The surface this nanobody covers on its target, a plasmid stabilisation system protein from Methanomicrobiales, is a largely hydrophobic patch of strands and a neighbouring loop. Several positively charged side chains and a glutamate share the site.

Target sequence: MRYTLIYSKRAQRKLKRLPEEAAARIVRALELLAEEEYPHLQVKRLTNLPLFSLRVGTHRVILAFEHRQLVIMAVALDHRKNAYDNL

Starting nanobody: DVQLVESGGGLVQAGGSLRLSCAASGFTISEYIMYWGRQAPGKGREWVSGISEEDGFTAYAKSVKGRFTISRDNAKNTLYLQMNNLKPEDTALYYCARLDVDDFLKEYWGQGTQVTVSS

Here is the predicted structure of the unmutated complex.
Amino acid sequence: MRYTLIYSKRAQRKLKRLPEEAAARIVRALELLAEEEYPHLQVKRLTNLPLFSLRVGTHRVILAFEHRQLVIMAVALDHRKNAYDNL
Amino acid sequence: DVQLVESGGGLVQAGGSLRLSCAASGFTISEYIMYWGRQAPGKGREWVSGISEEDGFTAYAKSVKGRFTISRDNAKNTLYLQMNNLKPEDTALYYCARLDVDDFLKEYWGQGTQVTVSS
């Protein structure tokens, strides 16, 4: 079952500011996810929140499921792999 | 600094309505994902409803969808939860929270406001 992708304005602005290759990789990953029959099995649920994350390269995408919509709420750097962790 | 202060809770009969408010200071609420959560006695915290930055995409837990409405007033820097057709199982301490998507280690919560629904 396909989902319709909905991008928030924050997500759209962030994608426009990313290098073209990174933005394209993220969009491609989201389009593939929206075509999955069970997309929620392909993402990590945030603890105690009905929000999910999908890692794409050095970024993560925060998203929600609403009926047949996959709502892209934010795109952010994935701090898990950043080396600046001792401050 | 960052503060969230909830208000509007109280005792209400089943079927009644309440409107919760969350006054935010130290940041602009439209720049963050904001949500309402609740904690019933002896249970962990449960997400109730959230609202995205800027455009205000909203989402609801299944148990409250159709009965609760999240909204915000950016001029007052205040988040709202309109709760209609309240049920005893809605009894909980309700709190608002800010989620910083750039740093998932930082969630800010208010002290909460008690909602008690009698049968």

Residues are numbered sequentially along each chain, not by an antibody scheme, and every swap is in the binder. All structures here are computed rather than measured, so read each effect on binding as a prediction. Each mutant is built on and compared with the template, the best design so far.

In the starting binder, Ile33 of CDR1 rests on target Met73, while Phe104 of CDR3 has no steady partner. Should we worry about Ile33→Tyr with Phe104→Asp?

Prediction: No, the pair should enhance binding, and it becomes the template. Tyr33 keeps the contact with target Met73, hydrogen-bonds to its backbone and reaches target Arg10. Asp104 grazes target Arg60 and His79. Both the longer reach of tyrosine and an acid near a basic surface could help, so neither takes sole credit.

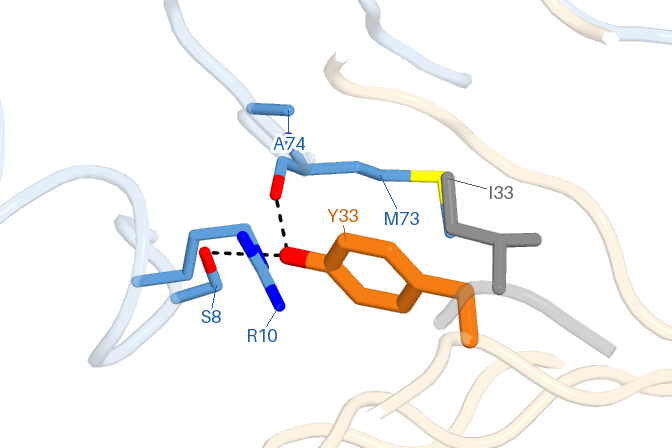
Ile33→Tyr, with the old side chain gray, the new one orange, and target Ser8, Arg10, Met73 and Ala74 blue. Dashes in these pictures mark polar contacts in a single prediction; only those that persist from model to model count as bonds in the text.

Tyr33 now touches target Arg10 and Met73, and Val101 of CDR3 sits against target Ala74. What do Tyr33→Phe and Val101→Leu do to binding?

Prediction: They leave it about unchanged, and the template stays. Phe33 retains target Met73 but loses the hydrogen bond and Arg10, while Leu101 touches both Met73 and Ala74 of the target. A loss and a gain may cancel, or both may be small.

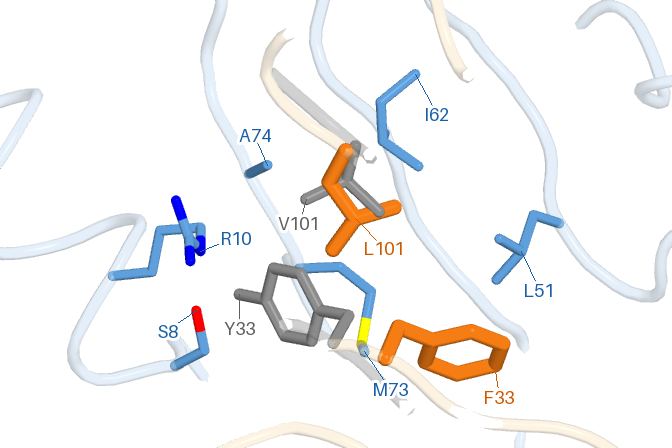
Tyr33→Phe and Val101→Leu among target Ser8, Arg10, Leu51, Ile62, Met73 and Ala74.

Asp104 only brushes target Arg60 and His79. Does Asp104→Asn improve or worsen binding?

Prediction: Neither; it looks neutral and is not kept. Asn104 lies against target His79. The two side chains are similar in size, so the negative charge here appears dispensable.

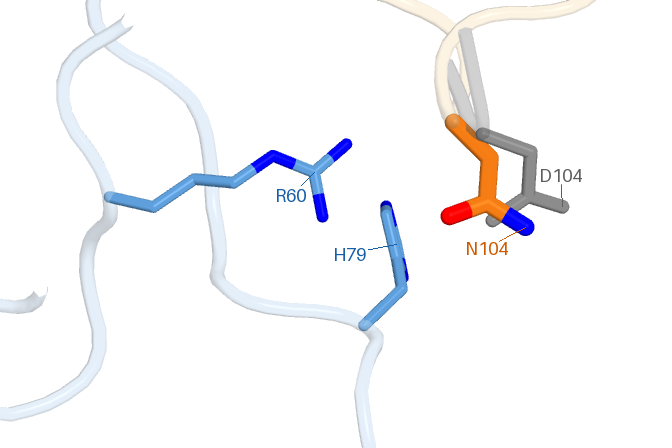
Asp104→Asn beside target Arg60 and His79.

Glu31 of CDR1 hydrogen-bonds to target Arg10 through its own backbone. Would Glu31→Tyr hurt binding?

Prediction: No, it likely has no real effect, and Glu31 stays. Tyr31 makes the same bond, which probably explains the tolerance, since a backbone contact can survive a very different side chain.

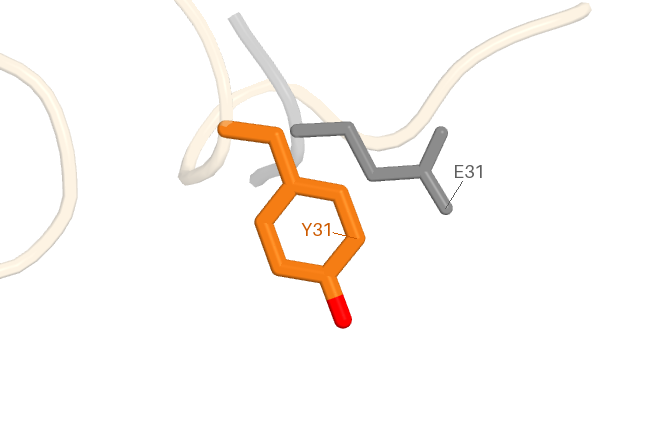
Glu31→Tyr, with no target residue near enough to draw.

Asp102 of CDR3 lies against target Arg10 and forms a salt bridge with it. Is the Asp102→Tyr mutant a stronger binder?

Prediction: No, it should bind about as well, so it is set aside. Tyr102 gives up the bridge but contacts target Arg10, Ala74 and Ala76. Binder Ser52 and Asp55 also meet target Met73 and Ser8, respectively. Broader packing may compensate for the lost charge pair.

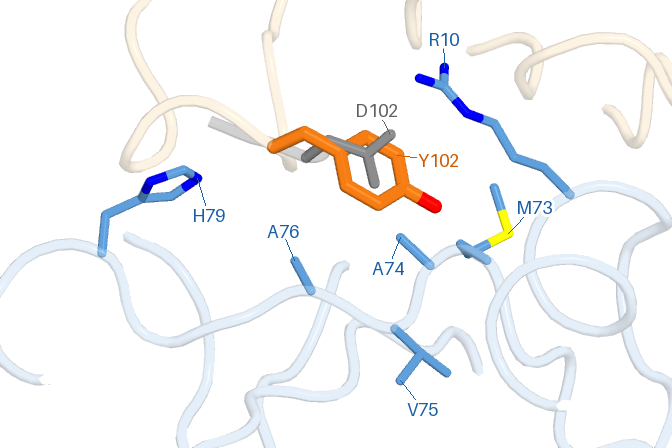
Asp102→Tyr with target Arg10, Met73, Ala74, Val75, Ala76 and His79.

Val101 contacts target Ala74, and Asp104 skims target Arg60 and His79. Is there reason to worry about Val101→Glu with Asp104→Asn?

Prediction: Yes, binding is predicted to worsen, and the template stands. The modelled complex is too uncertain to read contacts from. Asn104 is neutral alone, so suspicion falls on Glu101. A charge pressed against a hydrophobic surface probably loses its water without gaining a partner.

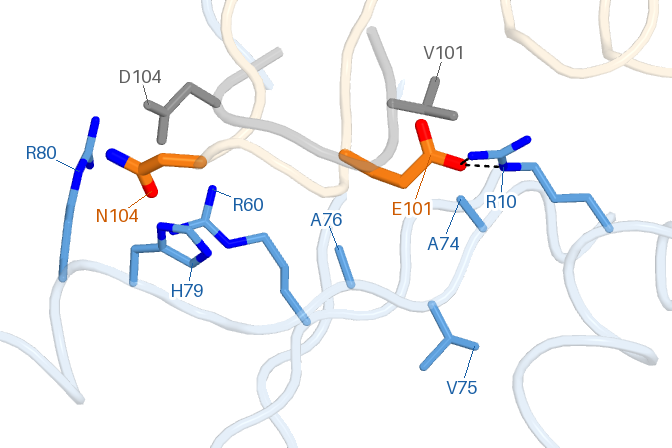
Val101→Glu and Asp104→Asn near target residues including Arg10, Arg60, Ala74 and His79.

Thr58 of CDR2 just reaches target Glu66, while Val101 rests on target Ala74. How do Thr58→Arg and Val101→Ile affect binding?

Prediction: They leave it much the same, and neither is kept. Arg58 still only grazes target Glu66, despite the opposite charge. Ile101 spreads over target Ile62, Met73 and Ala74, and binder Glu54 meets target Lys9, but binder Leu105 loses target Ile62. The packing may simply be redistributed.

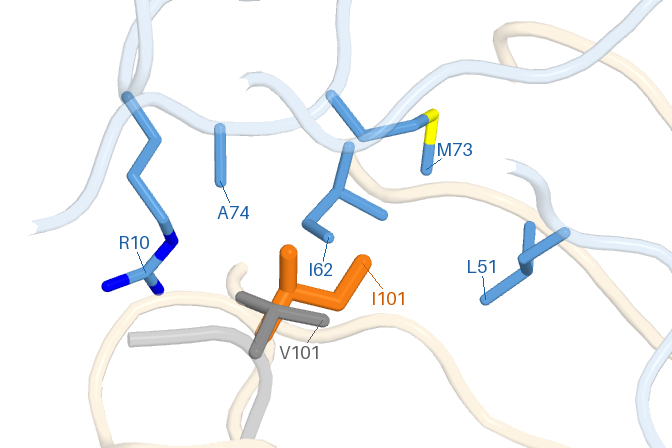
Val101→Ile among target Arg10, Leu51, Ile62, Met73 and Ala74.

Phe57 of CDR2 covers target Ile6 and Val71, and Val101 meets target Ala74. Do Phe57→Thr and Val101→Lys improve or worsen binding?

Prediction: They worsen it greatly and are discarded. No reliable binding arrangement emerges. Shrinking one hydrophobic side chain and putting a charge in place of another could both be costly, and this mutant cannot separate them.

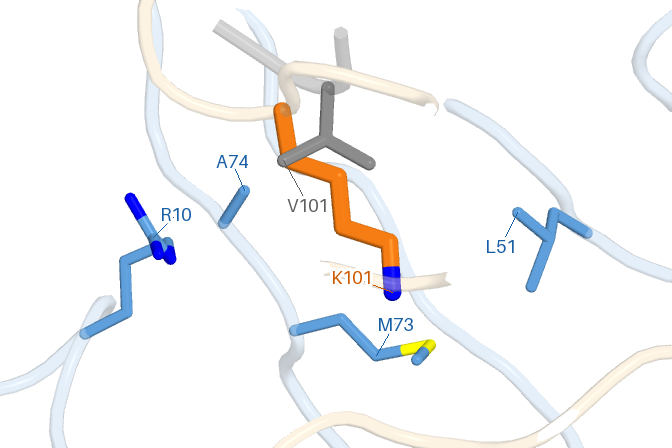
Val101→Lys with target Arg10, Leu51, Met73 and Ala74.

In the template, Asp55 of CDR2 makes only glancing contact with target Lys9. Would Asp55→Ile hurt how the binder sticks?

Prediction: No, little should change, and Asp55 remains. Ile55 finds no lasting partner, suggesting that a hydrophobic group has little to gain here.

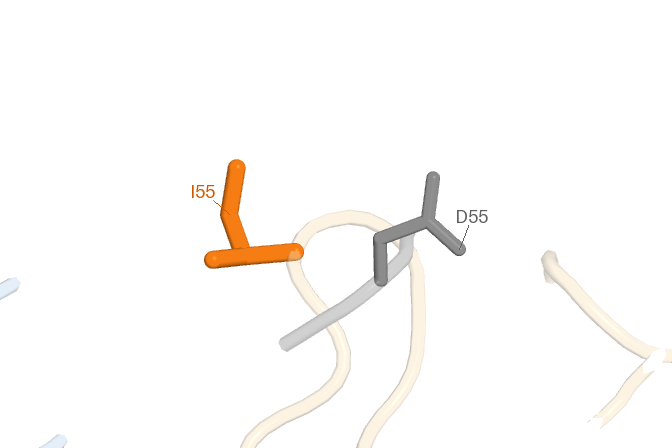
Asp55→Ile, with the old binder laid onto the new pose and no target residue close enough to show.

The ring of Phe57 lies on target Ile6 and Val71. Does Phe57→Thr alone make a stronger binder?

Prediction: No, a weaker one is expected, so Phe57 stays. The binder cannot be placed with confidence, but threonine is probably too small to replace the ring's packing. The drop is smaller than when Val101→Lys accompanies it, implying that the lysine does harm of its own.

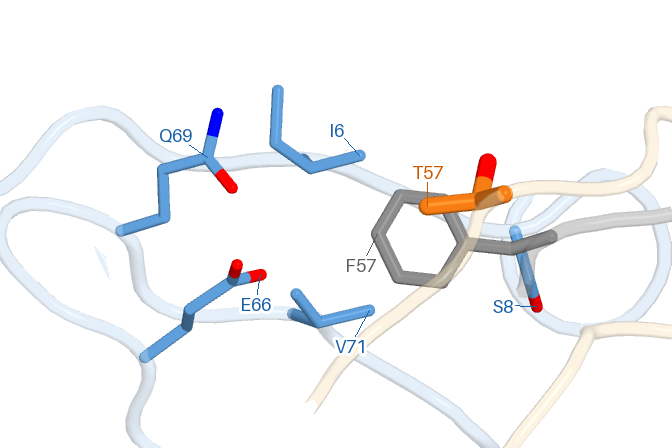
Phe57→Thr near target Ile6, Ser8, Glu66, Gln69 and Val71.

Ser30 of CDR1 has no consistent contact with the target. Should Ser30→Asn worry us?

Prediction: No, it should enhance binding, and it joins the template. Asn30 has no steady partner either, although binder Asp55 now touches target Ser8. The contacts do not clearly explain the gain.

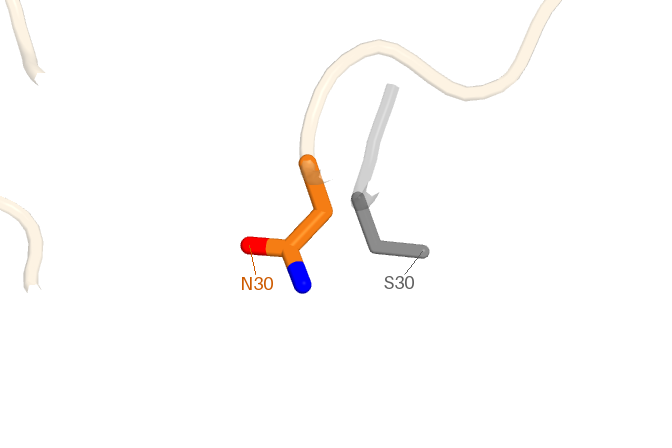
Ser30→Asn, with no target residue within drawing range.

In CDR3, Asp102 pairs with target Arg10, and Leu105 nestles against target Leu46, Arg60 and Ile62. What do Asp102→Tyr and Leu105→Ala do to binding?

Prediction: They impair it severely and are dropped. Tyr102 touches only target Ala76, and Ala105 has no stable contact. Tyr102 is tolerated on the previous template, which points to the lost leucine packing, though losing the salt bridge too may compound the damage.

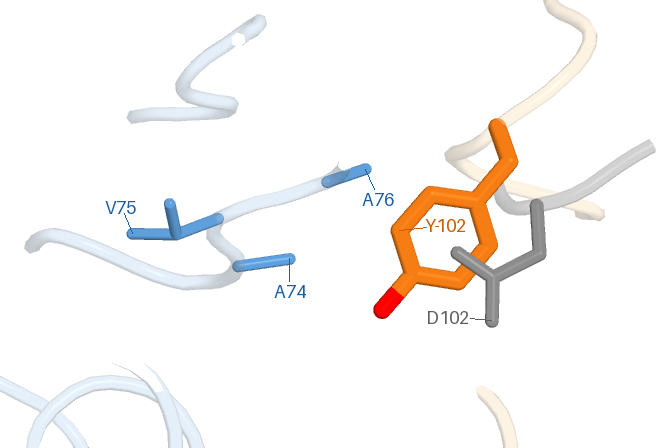
Asp102→Tyr by target Ala74, Val75 and Ala76, with the old binder laid onto the new pose.

Ala59 of CDR2 brushes target Glu66, and Val101 now contacts target Ile62 and Ala74. Does Ala59→His with Val101→Leu improve or worsen binding?

Prediction: It improves it, and both swaps enter the template. His59 lightly touches target Pro50, Leu51, Ala64 and Glu66, while Leu101 lies on target Met73 and Ala74. Target Glu66 also gains contact with binder Phe57 and a salt bridge to Lys65 of the binder's framework. The fit seems closer overall, but either swap could be responsible.

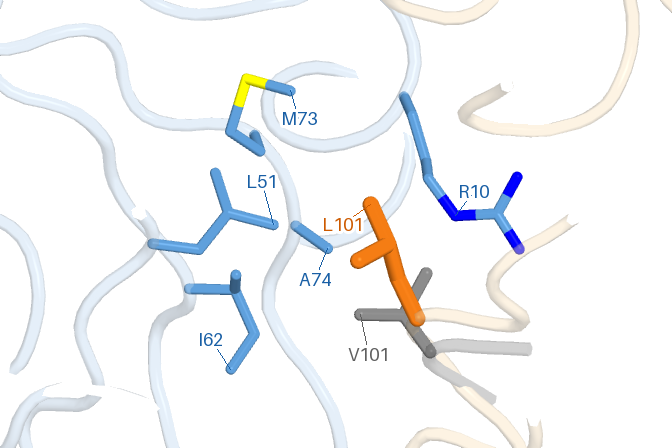
Val101→Leu among target Arg10, Leu51, Ile62, Met73 and Ala74.

Phe57 now spans target Glu66, Val71 and Met73. Would Phe57→Arg hurt binding?

Prediction: Yes, it is predicted to hurt, and it is not adopted. Arg57 touches target Val71 and Glu66, forms a salt bridge with the latter and hydrogen-bonds to target Gln69. Binder His59 also bonds to target Glu66. However, binder Tyr33, Trp47 and Ser52 lose target Leu51, Leu49 and Met73, respectively. The new polar bonds apparently fail to repay the lost packing.

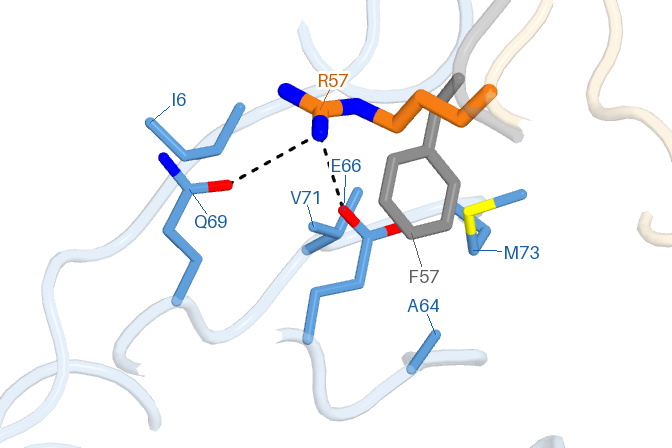
Phe57→Arg with target Ile6, Ala64, Glu66, Gln69, Val71 and Met73.

Glu54 of CDR2 forms a salt bridge with target Arg13, and Leu105 rests on target Leu46 and Ile62. Is the mutant with Glu54→Asp and Leu105→Ala a stronger binder?

Prediction: No, it should be weaker, and the template holds. Asp54 touches target Lys9 in place of the bridge, and Ala105 scarcely reaches target Leu46. Binder Ser52 loses target Met73, and binder Asp55 loses target Ser8 and a bond to the target's Lys9 backbone. Both new side chains may be too short, and Ala105 has now appeared in two unfavorable pairs.

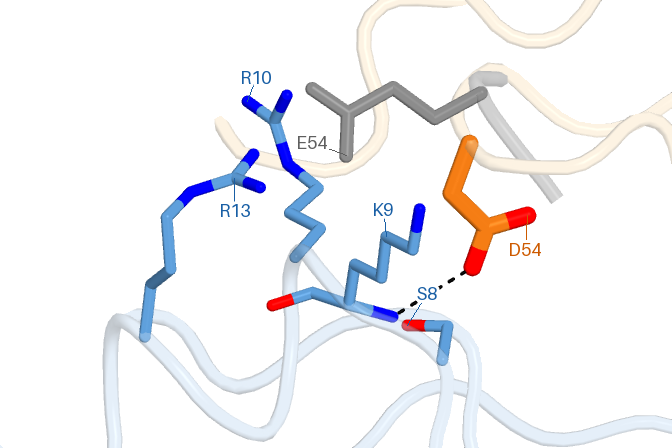
Glu54→Asp beside target Ser8, Lys9, Arg10 and Arg13.

Tyr33 currently lies on target Leu51 and Met73, and Phe57 on target Glu66, Val71 and Met73. Should we be concerned about Tyr33→Ile with Phe57→Tyr?

Prediction: Yes, binding is predicted to worsen sharply, so neither is kept. Ile33 retains only target Met73, and Tyr57 shifts to target Ile6 and Val71. Binder His59 gains target Pro50, but binder Ser52 and Asp55 lose target Met73 and Ser8. Removing one ring and adding a hydroxyl to the other may both loosen the cluster around target Met73.

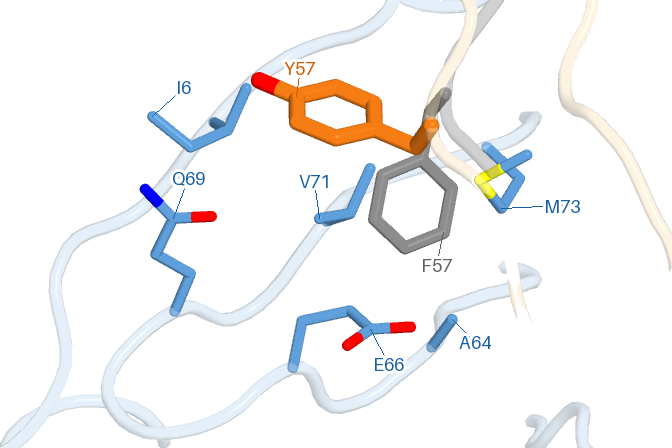
Phe57→Tyr with target Ile6, Ala64, Glu66, Gln69, Val71 and Met73.

In CDR2, Glu53 and Glu54 form salt bridges with target Arg10 and Arg13, respectively. What happens to binding with Glu53→Arg and Glu54→Ser?

Prediction: It is impaired, and the template is unchanged. Arg53 bonds to the backbone of target Met73 but brings positive charge next to target Arg10, and Ser54 has no steady partner. Binder Leu105 gains target Arg60, while binder Asp102 loses its bridge to target Arg10, and binder Ser52 and Asp55 lose packing on target Met73 and Lys9. Repulsion and lost charge pairs are the likely causes.

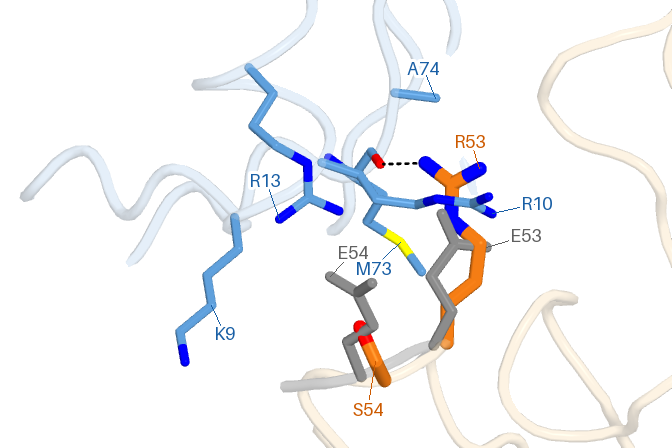
Glu53→Arg and Glu54→Ser near target Lys9, Arg10, Arg13, Met73 and Ala74.

Glu53 both leans on target Arg10 and pairs with its charge. Does Glu53→Pro improve or worsen binding?

Prediction: It improves it, and the swap is kept. Pro53 still contacts target Arg10, while binder Glu54 now bridges to both target Arg10 and Arg13. Binder Asp103 gains hydrogen bonds to target His79 and, through its backbone, target Arg60. Proline restricts backbone motion, so it may steady the loop while its neighbour takes over the charge pairing.

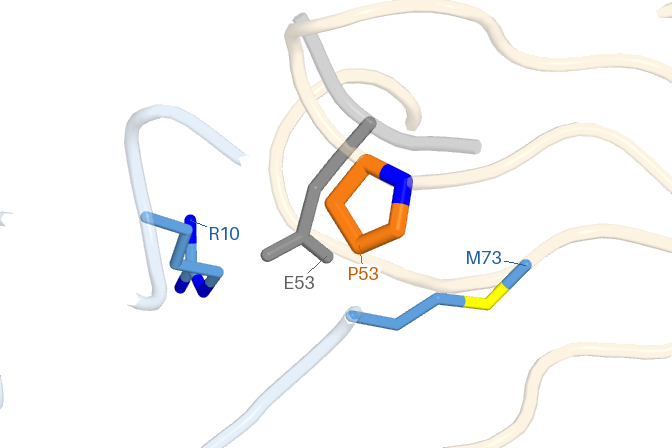
Glu53→Pro beside target Arg10 and Met73.

This mutant is the best design overall and is predicted to bind far better than the start. It carries Ser30→Asn, Ile33→Tyr, Glu53→Pro, Ala59→His, Val101→Leu and Phe104→Asp.

Final nanobody: DVQLVESGGGLVQAGGSLRLSCAASGFTINEYYMYWGRQAPGKGREWVSGISPEDGFTHYAKSVKGRFTISRDNAKNTLYLQMNNLKPEDTALYYCARLDLDDDLKEYWGQGTQVTVSS

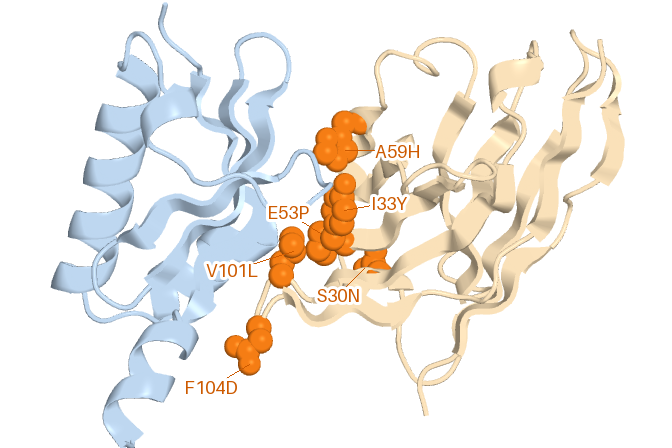
The final complex, with the target pale blue, the binder pale orange and the side chains that differ from the start as orange spheres.

Against this target, the predictions favor a hydrophobic core on the binder: Tyr33 over target Leu51 and Met73, Phe57 over target Val71 and Met73, an aliphatic residue such as Leu101 against target Ala74, and Leu105 on target Leu46 and Ile62. Binder Tyr35 and Trp47 cover target Leu49, though neither is varied. Around that core, they favor complementary charges, with binder Glu54 and Asp102 facing target Arg13 and Arg10, and binder Lys65 facing target Glu66. Pro53 and Asn30 in the binder are also favored, perhaps indirectly, while binder positions 31, 55 and 104 tolerate the single swaps tried.

The predictions argue against either charge at binder position 101, threonine or arginine at 57, and probably a short side chain at 105 or a positive one facing target Arg10. An individual salt bridge can be traded away when other contacts compensate, but gaining one is not expected to make up for lost hydrophobic packing.